Editing a minibinder against translation initiation factor IF-3

The target is IF-3, a bacterial protein that helps the small ribosomal subunit begin translation. The site spans helices, strands and loops in both its domains, where many lysines and arginines lie among hydrophobic patches and some acidic residues.

Target sequence: MSINDPRRPEPRRDLPPLNERIRDREVRLIDEEGNQLGIVPTREALANAREKGLDLLLVQPDANPPVAKILDYGRHKFEQEKKARESKKKQHVQDVKEIKMRYKIEEHDFQVKLKHAQKFLTDGDKIKVLIVLRGREMQHADMAIDLMNRFAEDLKDLGAMDREPKLEGKSVIMILNPLPQRGK

Starting binder, 92 residues in four helices: MPEPDRELLERIKKMLREKLSDEDLIEKIASAILNFYLSLIADGDREDIEWKISEFAYDVALESVDDDDPEKGEIAEKEIYKILKELVKEVQ

Computed backbone of the complex, before any changes:
């Protein structure tokens, strides 16, 4: 159990950047229907929200200018809490998720793709991994195949190869099936 | 175009010019980056942001650069990704 320090002044859940708490002079305003109304003085944005019986919430306080949205805060808070606790929705049909990469993908981006592949396979989806080779890149199909074999190896606990990496036209394509998830 | 958005567009173009010299390409890509960024911050959903940036960068570079210049396409993709990561980081 963490030690709570009551001198830390950060009960941020109790102080949303709402309505009169917004100190910025101007905001990028999004209306209740999702339309972008451009950059307006905060006072006008607040008046707009009040005319509609709604709230003005700063949804991107660090943007320049900050982004504010006209909405019902109670509903917004409820939907945000629901989304935060919601596990993934059950898919009605197994999907095939496509993952695209360059054969010279950088390590960080490779890890981003890998993390998403792990998520897709854990969700029970097949993945189709695609590398498009353009122009003289065709000379490097062997590097693309090697990259895909590495990708599959890194996923071996979650997916099994359905189709080995193969050059088809200008693309190297591999398909992995999700493995059954055992245990909890 | 509002002045902060014009300033951001010019900033994006400046960053692209560090690695690209084709001004027509720079203009096209910078506009795409700005529009995507504004859409991201308007939506407010930060889930999978790096994945969304990665897919956008791949698609825009592939669409914007001719097939016979894949090295320029690689540079464009890397710069789009880098720029969007920097912009998103600033609004965390």
């Amino acid at each position: 159990m963490s030690i709570n320090d009551p001198r830390r002044p950060e009960p941020r859940r109790d102080l949303p950047p709402l309505n009169e708490r917004i100190r910025d002079r101007e905001v990028r305003l999004i209306d209740e229907e999702g339309n972008q109304l451009g950059i307006v003085p905060t006072r006008e944005a607040l008046a707009n929200a009040r005319e509609k019986g709604l709230d003005l919430l700063l949804v991107q306080p660090d943007a320049n200018p900050p982004v504010a949205k006209i909405l019902d805060y109670g509903r917004h808070k409820f939907e945000q809490e629901k989304k935060a606790r919601e596990s993934k929705k059950k898919q009605h049909v197994q999907d095939v998720k496509e993952i695209k990469m360059r054969y010279k993908i950088e390590e960080h981006d490779f890890q981003v793709k890998l993390k998403h592949a792990q998520k897709f396979l854990t969700d029970g989806d097949k993945i189709k991994v695609l590398i498009v080779l353009r122009g003289r890149e065709m000379q490097h199909a062997d590097m693309a195949i090697d990259l895909m074999n590495r990708f599959a190896e890194d996923l071996k606990d979650l997916g099994a190869m359905d189709r080995e990496p193969k050059l088809e036209g200008k693309s190297v394509i591999m398909i992995l099936n999700p493995l059954p998830q055992r245990g909890k | 175009m509002p002045e902060p958005d014009r300033e951001l567009l010019e900033r994006i173009k400046k960053m692209l010019r560090e690695k690209l010299s084709d001004e027509d390409l720079i203009e096209k890509i910078a506009s795409a980056i700005l529009n995507f960024y504004l859409s991201l911050i308007a939506d407010g959903d930060r889930e999978d942001i790096e994945w969304k940036i990665s897919e956008f960068a791949y698609d825009v570079a592939l669409e914007s650069v001719d097939d016979d210049d894949p090295e320029k396409g690689e540079i464009a993709e890397k710069e789009i990704y880098k720029i969007l990561k920097e912009l998103v980081k600033e609004v965390q």

All structures and effects on binding here are computed predictions, not laboratory measurements. Each design edits the parent, meaning the best binder so far.

Q: Binder Ala61 in helix 3 grazes target Arg134, while binder Gly73 in helix 4 has no stable contact. What does Ala61→Gly/Gly73→Glu do?

A: The pair is predicted to strengthen binding greatly, and this design becomes the parent. Gly61 still only grazes the target, but Glu73 lies against target Arg102 and Arg134 and forms salt bridges with both. An acid between these positive side chains probably explains the gain, although neither edit is tested alone.

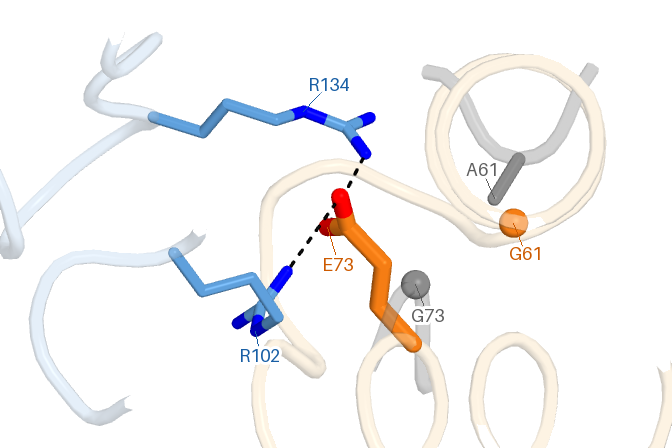
Ala61→Gly/Gly73→Glu near target Arg102 and Arg134, with old side chains gray, new ones orange and target residues blue. Only one of the repeated predictions is pictured each time, with dashes for its possible hydrogen bonds; a bond that most other predictions lack is treated as absent in the text.

Q: In the binder's loops, Arg46 brushes target Gln60 and Asp67 forms a salt bridge with target Arg134. How does Arg46→Lys/Asp67→Leu fare?

A: It is predicted to weaken binding, so the parent stays. Lys46 remains a marginal contact, and Leu67 rests against Arg134 without pairing with its charge. The lost salt bridge is a plausible cause.

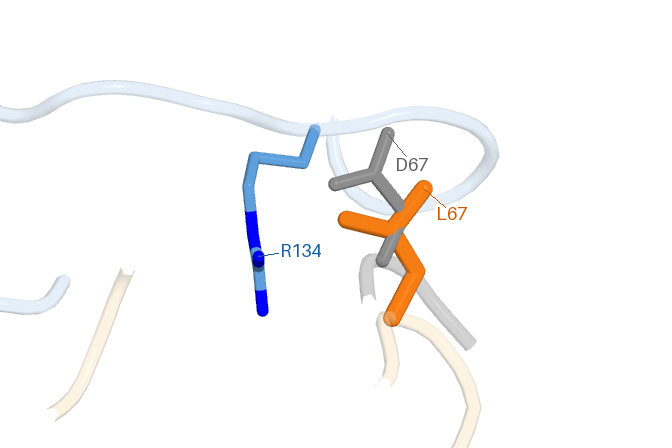
Asp67→Leu beside target Arg134.

Q: Pro2, in the binder's opening loop, rests on target Ile39. What follows from Pro2→Val?

A: Predicted binding is essentially unchanged, and the edit is not kept. Valine touches the same isoleucine, suggesting that either small nonpolar side chain serves here.

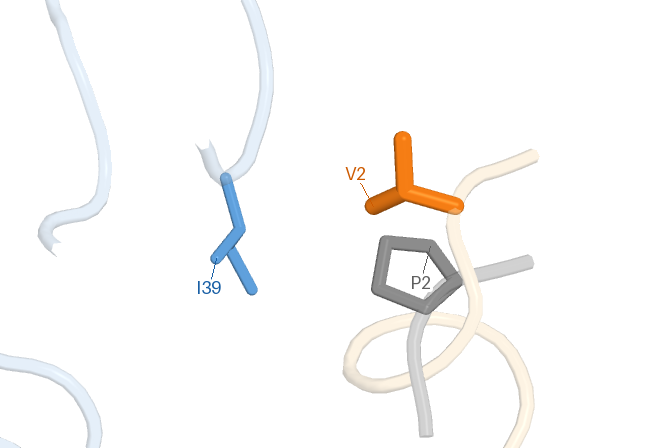
Pro2→Val beside target Ile39.

Q: Binder Leu38 in helix 2 lies against target Arg28, and binder Asp59 in helix 3 pairs with target Lys100. What about Leu38→Trp/Asp59→Tyr?

A: These edits are predicted to weaken binding sharply and are dropped. The binder cannot be placed reliably, so its new contacts are unknown. Tryptophan may crowd the space around Arg28, and tyrosine lacks the charge that matched Lys100.

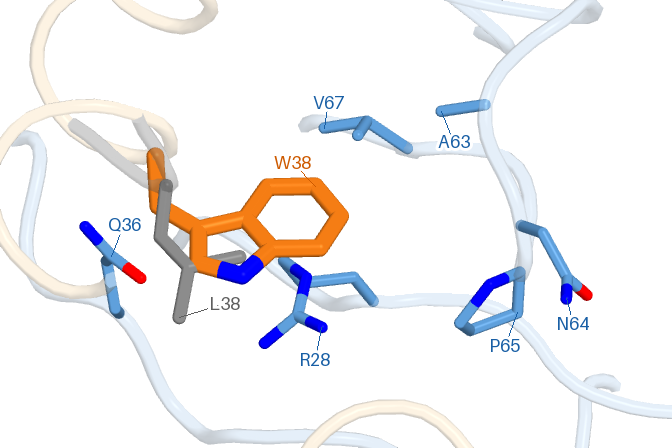
Leu38→Trp laid onto the parent's pose, near target Arg28, Gln36, Pro65 and Val67.

Q: Binder Tyr58 in helix 3 covers target Lys100 and Met101 and hydrogen-bonds to the backbone of target Val132. What is the effect of Tyr58→Phe?

A: Removing the hydroxyl is predicted to strengthen binding, and Phe58 is carried forward. The hydrogen bond goes, but the ring now fits against target Arg102 and Val132 as well as Lys100 and Met101. Nearby, binder Glu55 gains contact with target Ile99 and a salt bridge to target Lys113. The plain ring seems to seat helix 3 better on these strands, outweighing the lost bond.

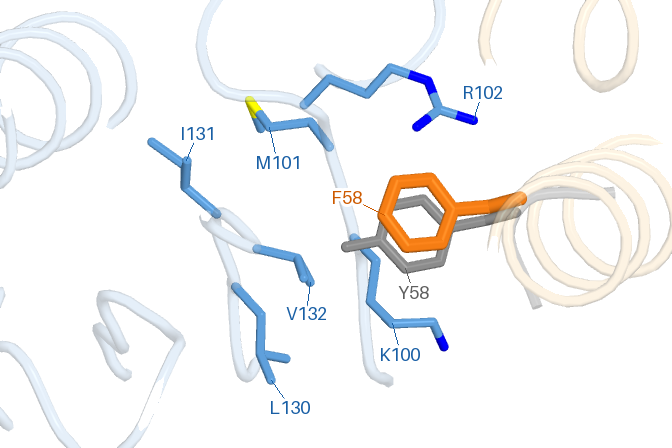
Tyr58→Phe among target Lys100, Met101, Arg102 and Val132.

Q: Asp48, in a binder loop, pairs with target Lys119 and touches target Phe120. Binder Leu62 in helix 3 lies on target Val132 and Arg134. What comes of Asp48→Arg/Leu62→Lys?

A: Predicted binding weakens greatly, and the parent stands. Arg48 sits near the like charge of target Lys97, Lys62 loses contact with Arg134, and binder Glu47 loses its own salt bridge to Lys119. Adding positive charges against this basic surface probably causes repulsion.

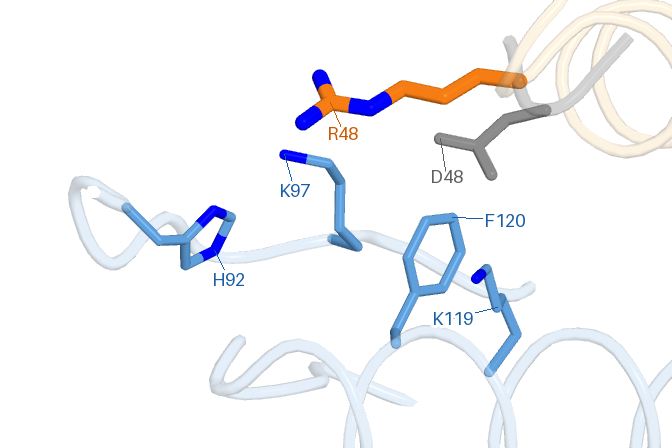
Asp48→Arg with target His92, Lys97, Lys119 and Phe120.

Q: Binder Asp48 and Asp67 pair with target Lys119 and Arg134 respectively, while binder Phe58 covers the strand around target Met101. How does Asp48→Ala/Phe58→Tyr/Asp67→Ser compare?

A: The combination is predicted to weaken binding and is set aside. Ala48 still touches target Phe120 and Ser67 still touches Arg134, but both salt bridges vanish. Tyr58 regains its bond to the backbone of target Val132, though tyrosine has already compared poorly with phenylalanine. Each edit could contribute.

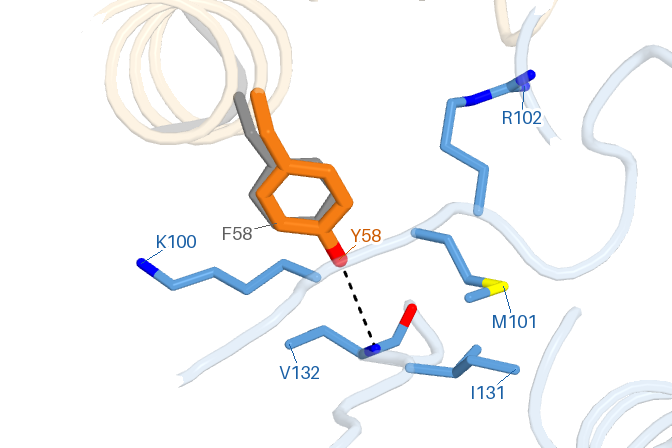
Phe58→Tyr among target Lys100, Met101, Arg102 and Val132.

Q: Binder Leu38 touches target Arg28, and binder Glu73 bridges target Arg102 and Arg134. What does Leu38→His/Glu73→Asp do?

A: A large weakening of binding is predicted, so neither edit stays. The binder shifts, and His38 finds no lasting contact. Asp73 keeps the salt bridge to Arg134 and a backbone hydrogen bond with Arg102, but loses the salt bridge to the latter. Aspartate may be too short to serve both arginines, though losing the leucine could also matter.

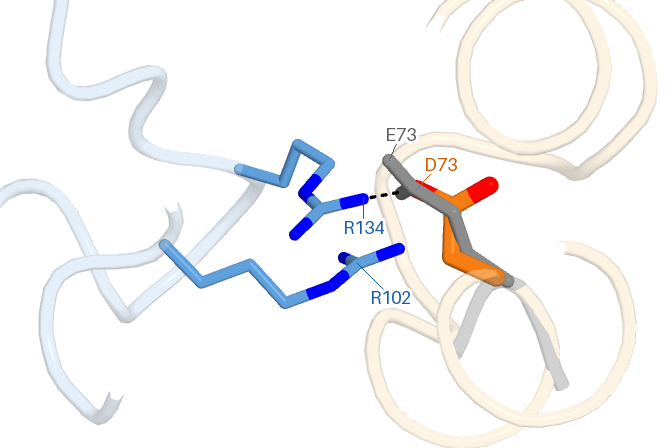
Glu73→Asp near target Arg102 and Arg134, with the parent laid onto the new pose.

Q: Binder Asp67 pairs with target Arg134, binder Lys78 in helix 4 pairs with target Glu106, and the binder's terminal Gln92 skims target Asp62. What happens with Asp67→Glu/Lys78→Asn/Gln92→His?

A: This design is predicted to weaken binding markedly and is discarded. Glu67 moves its salt bridge to target Lys170, Asn78 trades its salt bridge for a hydrogen bond to Glu106, and His92 has no stable partner. Farther away, binder Asp48 leaves target Phe120. The new contacts apparently fail to replace the old ones, but no single edit can be blamed.

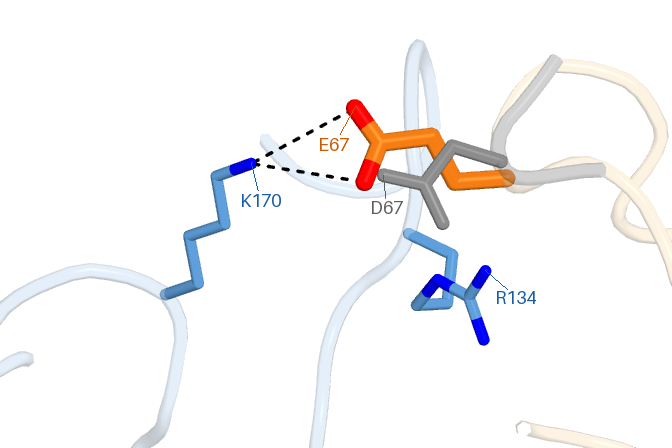
Asp67→Glu near target Arg134 and Lys170, with the parent laid onto the new pose.

Q: Binder Phe58 and Glu73 both meet target Arg102, and the glutamate also pairs with target Arg134. What is the result of Phe58→Tyr/Glu73→Met?

A: Binding is predicted to weaken severely, and the parent is retained. No dependable arrangement of the complex emerges. Methionine has the length but not the charge to pair with the arginines, which probably adds to the cost of restoring tyrosine.

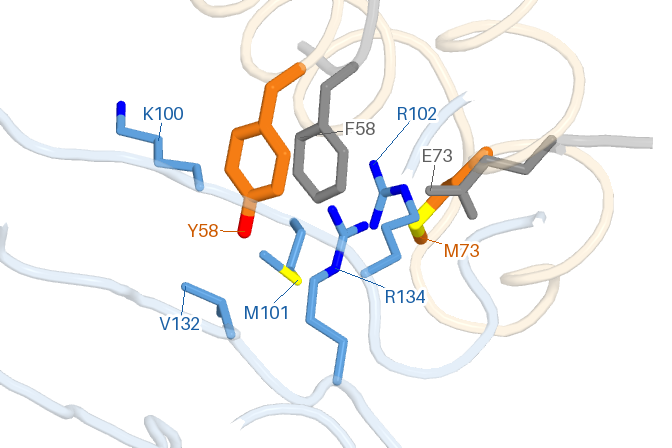
Phe58→Tyr/Glu73→Met with target Lys100, Met101, Arg102, Val132 and Arg134.

Q: Binder Asp48 pairs with target Lys119 and leans on target Phe120. What does Asp48→Gln do?

A: It is predicted to weaken binding, so aspartate stays. Gln48 keeps the Phe120 contact, but neither it nor binder Glu47 forms a salt bridge to Lys119. This single edit suggests that the loop needs the negative charge, in line with the designs carrying arginine or alanine here.

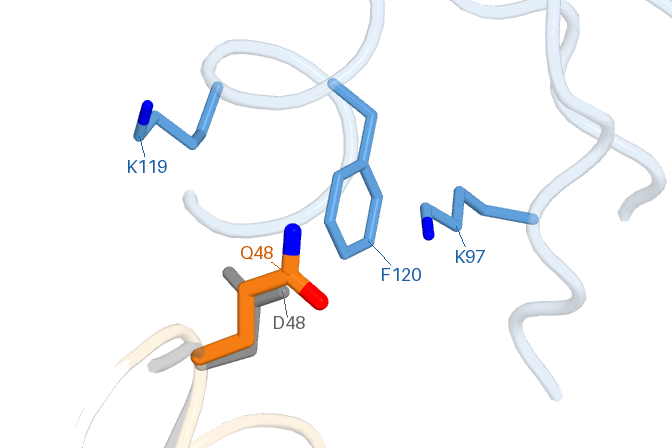
Asp48→Gln with target Lys97, Lys119 and Phe120.

Q: Binder Trp51 in helix 3 lies against target Lys97, His116 and Phe120 and hydrogen-bonds to the backbone of target Glu98. How does Trp51→Asp fare?

A: This edit alone is predicted to weaken binding greatly and is rejected. The binder's position becomes uncertain. A short, charged side chain presumably cannot fill the space beside the target's rings or supply the hydrogen bond that tryptophan donates.

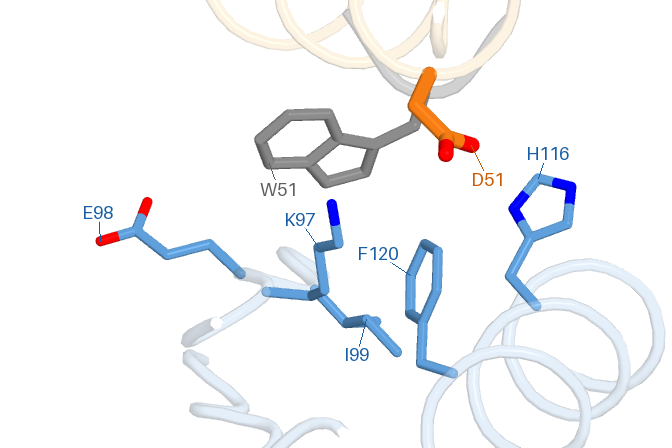
Trp51→Asp among target Lys97, Glu98, His116 and Phe120.

Q: In binder helix 3, Glu50 just reaches target His116 and Asp59 pairs with target Lys100. What follows from Glu50→Trp/Asp59→Gly?

A: Much weaker binding is predicted, and both edits are dropped. The modelled complex is too uncertain for contacts to explain the result. Glycine removes a charge and may loosen the helix, while tryptophan adds bulk that may not fit.

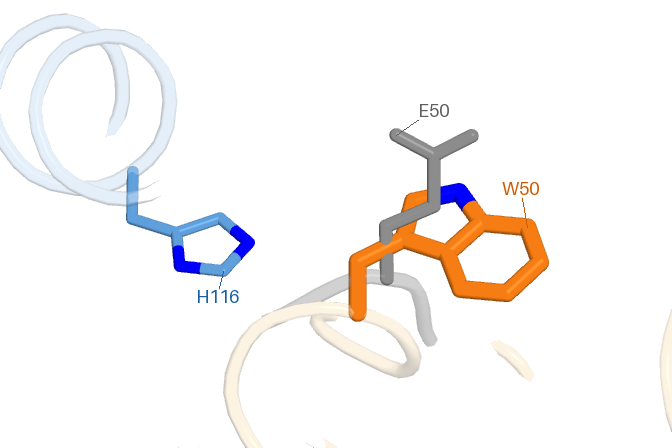
Glu50→Trp beside target His116.

Q: Binder Leu38 touches target Arg28. In binder helix 3, Ser54 hydrogen-bonds to target Lys113, while Glu55 touches target Ile99 and pairs with target Lys100 and Lys113. What about Leu38→Val/Ser54→Lys/Glu55→Asp?

A: Together they are predicted to weaken binding sharply, leaving the parent in place. No trustworthy placement is found. Lys54 might repel Lys113, and the shorter Asp55 and Val38 might fall short of their partners.

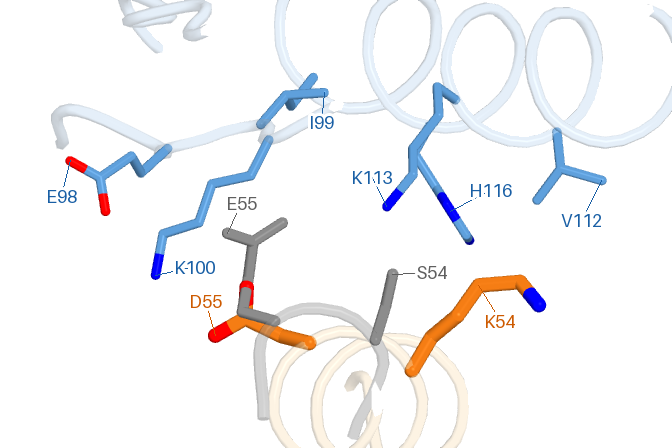
Ser54→Lys/Glu55→Asp near target Ile99, Lys100, Lys113 and His116.

Q: Binder Lys14 in helix 1 has no regular contact with the target, and binder Ile41 in helix 2 sits on target Val67. What does Lys14→Glu/Ile41→Leu do?

A: Predicted binding stays about level, and the parent is kept. Glu14 remains out of contact, while Leu41 touches target Gln60 and Ala63 as well as Val67. Either hydrophobic side chain seems acceptable, and extra contacts need not bring a gain.

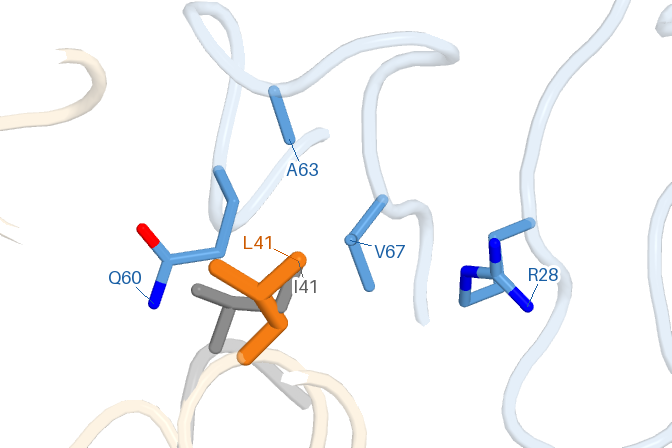
Ile41→Leu with target Arg28, Gln60, Ala63 and Val67.

Q: Binder Trp51 rests on target Lys97, His116 and Phe120. In binder helix 4, Glu74 touches target Arg102 but lies near the target's acidic Glu106 and Asp109, while Glu77 pairs with that arginine. What comes of Trp51→Tyr/Glu74→Lys/Glu77→Trp?

A: The set is predicted to strengthen binding, and all three edits are kept. Tyr51 loses the Lys97 contact but preserves those with His116 and Phe120, along with the hydrogen bond to the backbone of target Glu98. Lys74 forms a salt bridge with Glu106, and Trp77 gives up Arg102 to lie against Asp109. Turning repulsion into attraction at position 74 is a plausible reason, although the edits are not tested separately.

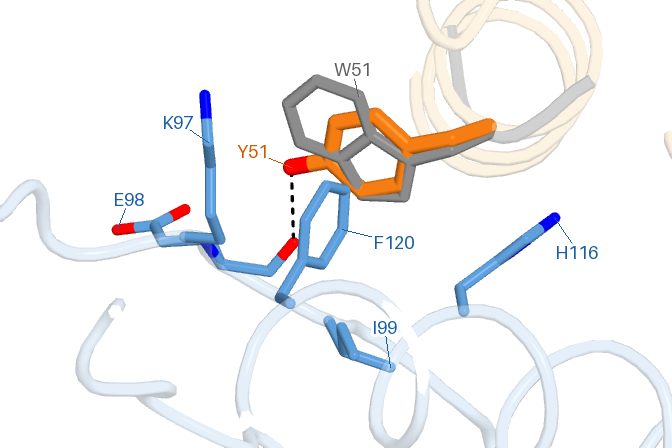
Trp51→Tyr among target Lys97, Glu98, His116 and Phe120.

That design is the best overall and is predicted to bind far more strongly than the start. It carries Trp51→Tyr/Tyr58→Phe/Ala61→Gly/Gly73→Glu/Glu74→Lys/Glu77→Trp.

Final binder: MPEPDRELLERIKKMLREKLSDEDLIEKIASAILNFYLSLIADGDREDIEYKISEFAFDVGLESVDDDDPEKEKIAWKEIYKILKELVKEVQ

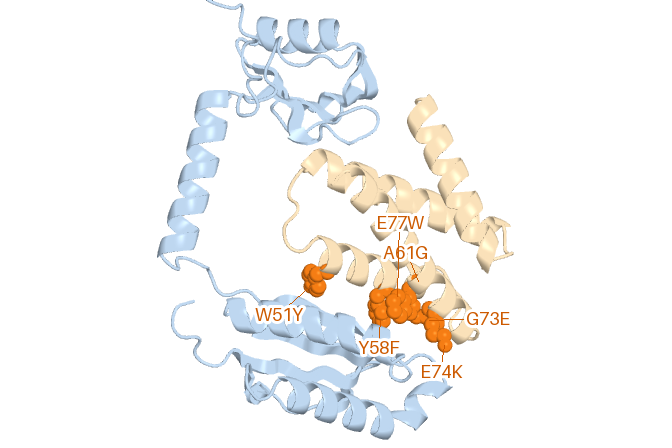
The whole final complex, with the target pale blue, the binder pale orange and side chains that differ from the start as orange spheres.

The predictions favor a binder with two aromatic anchors on helix 3. Position 51 suits a ring that can also donate a hydrogen bond, tryptophan or tyrosine, beside target His116 and Phe120. Position 58 prefers phenylalanine to tyrosine against target Met101 and Val132.

Around these anchors, the predictions favor locally matched charges. Binder Asp48 faces target Lys119, binder Glu55 and Asp59 face target Lys100, binder Asp67 meets target Arg134, and binder Glu73 reaches both target Arg102 and Arg134. The target's acidic Glu106 and Asp109 instead suit lysines at binder positions 74 and 78. Similar nonpolar residues appear interchangeable at binder positions 2 and 41.

The predictions argue against removing the ring at position 51, or neutralizing, reversing or shortening the acids that face basic residues. Replacing binder Leu38 also calls for caution, though that evidence, like much of the evidence on charge, comes from combined edits.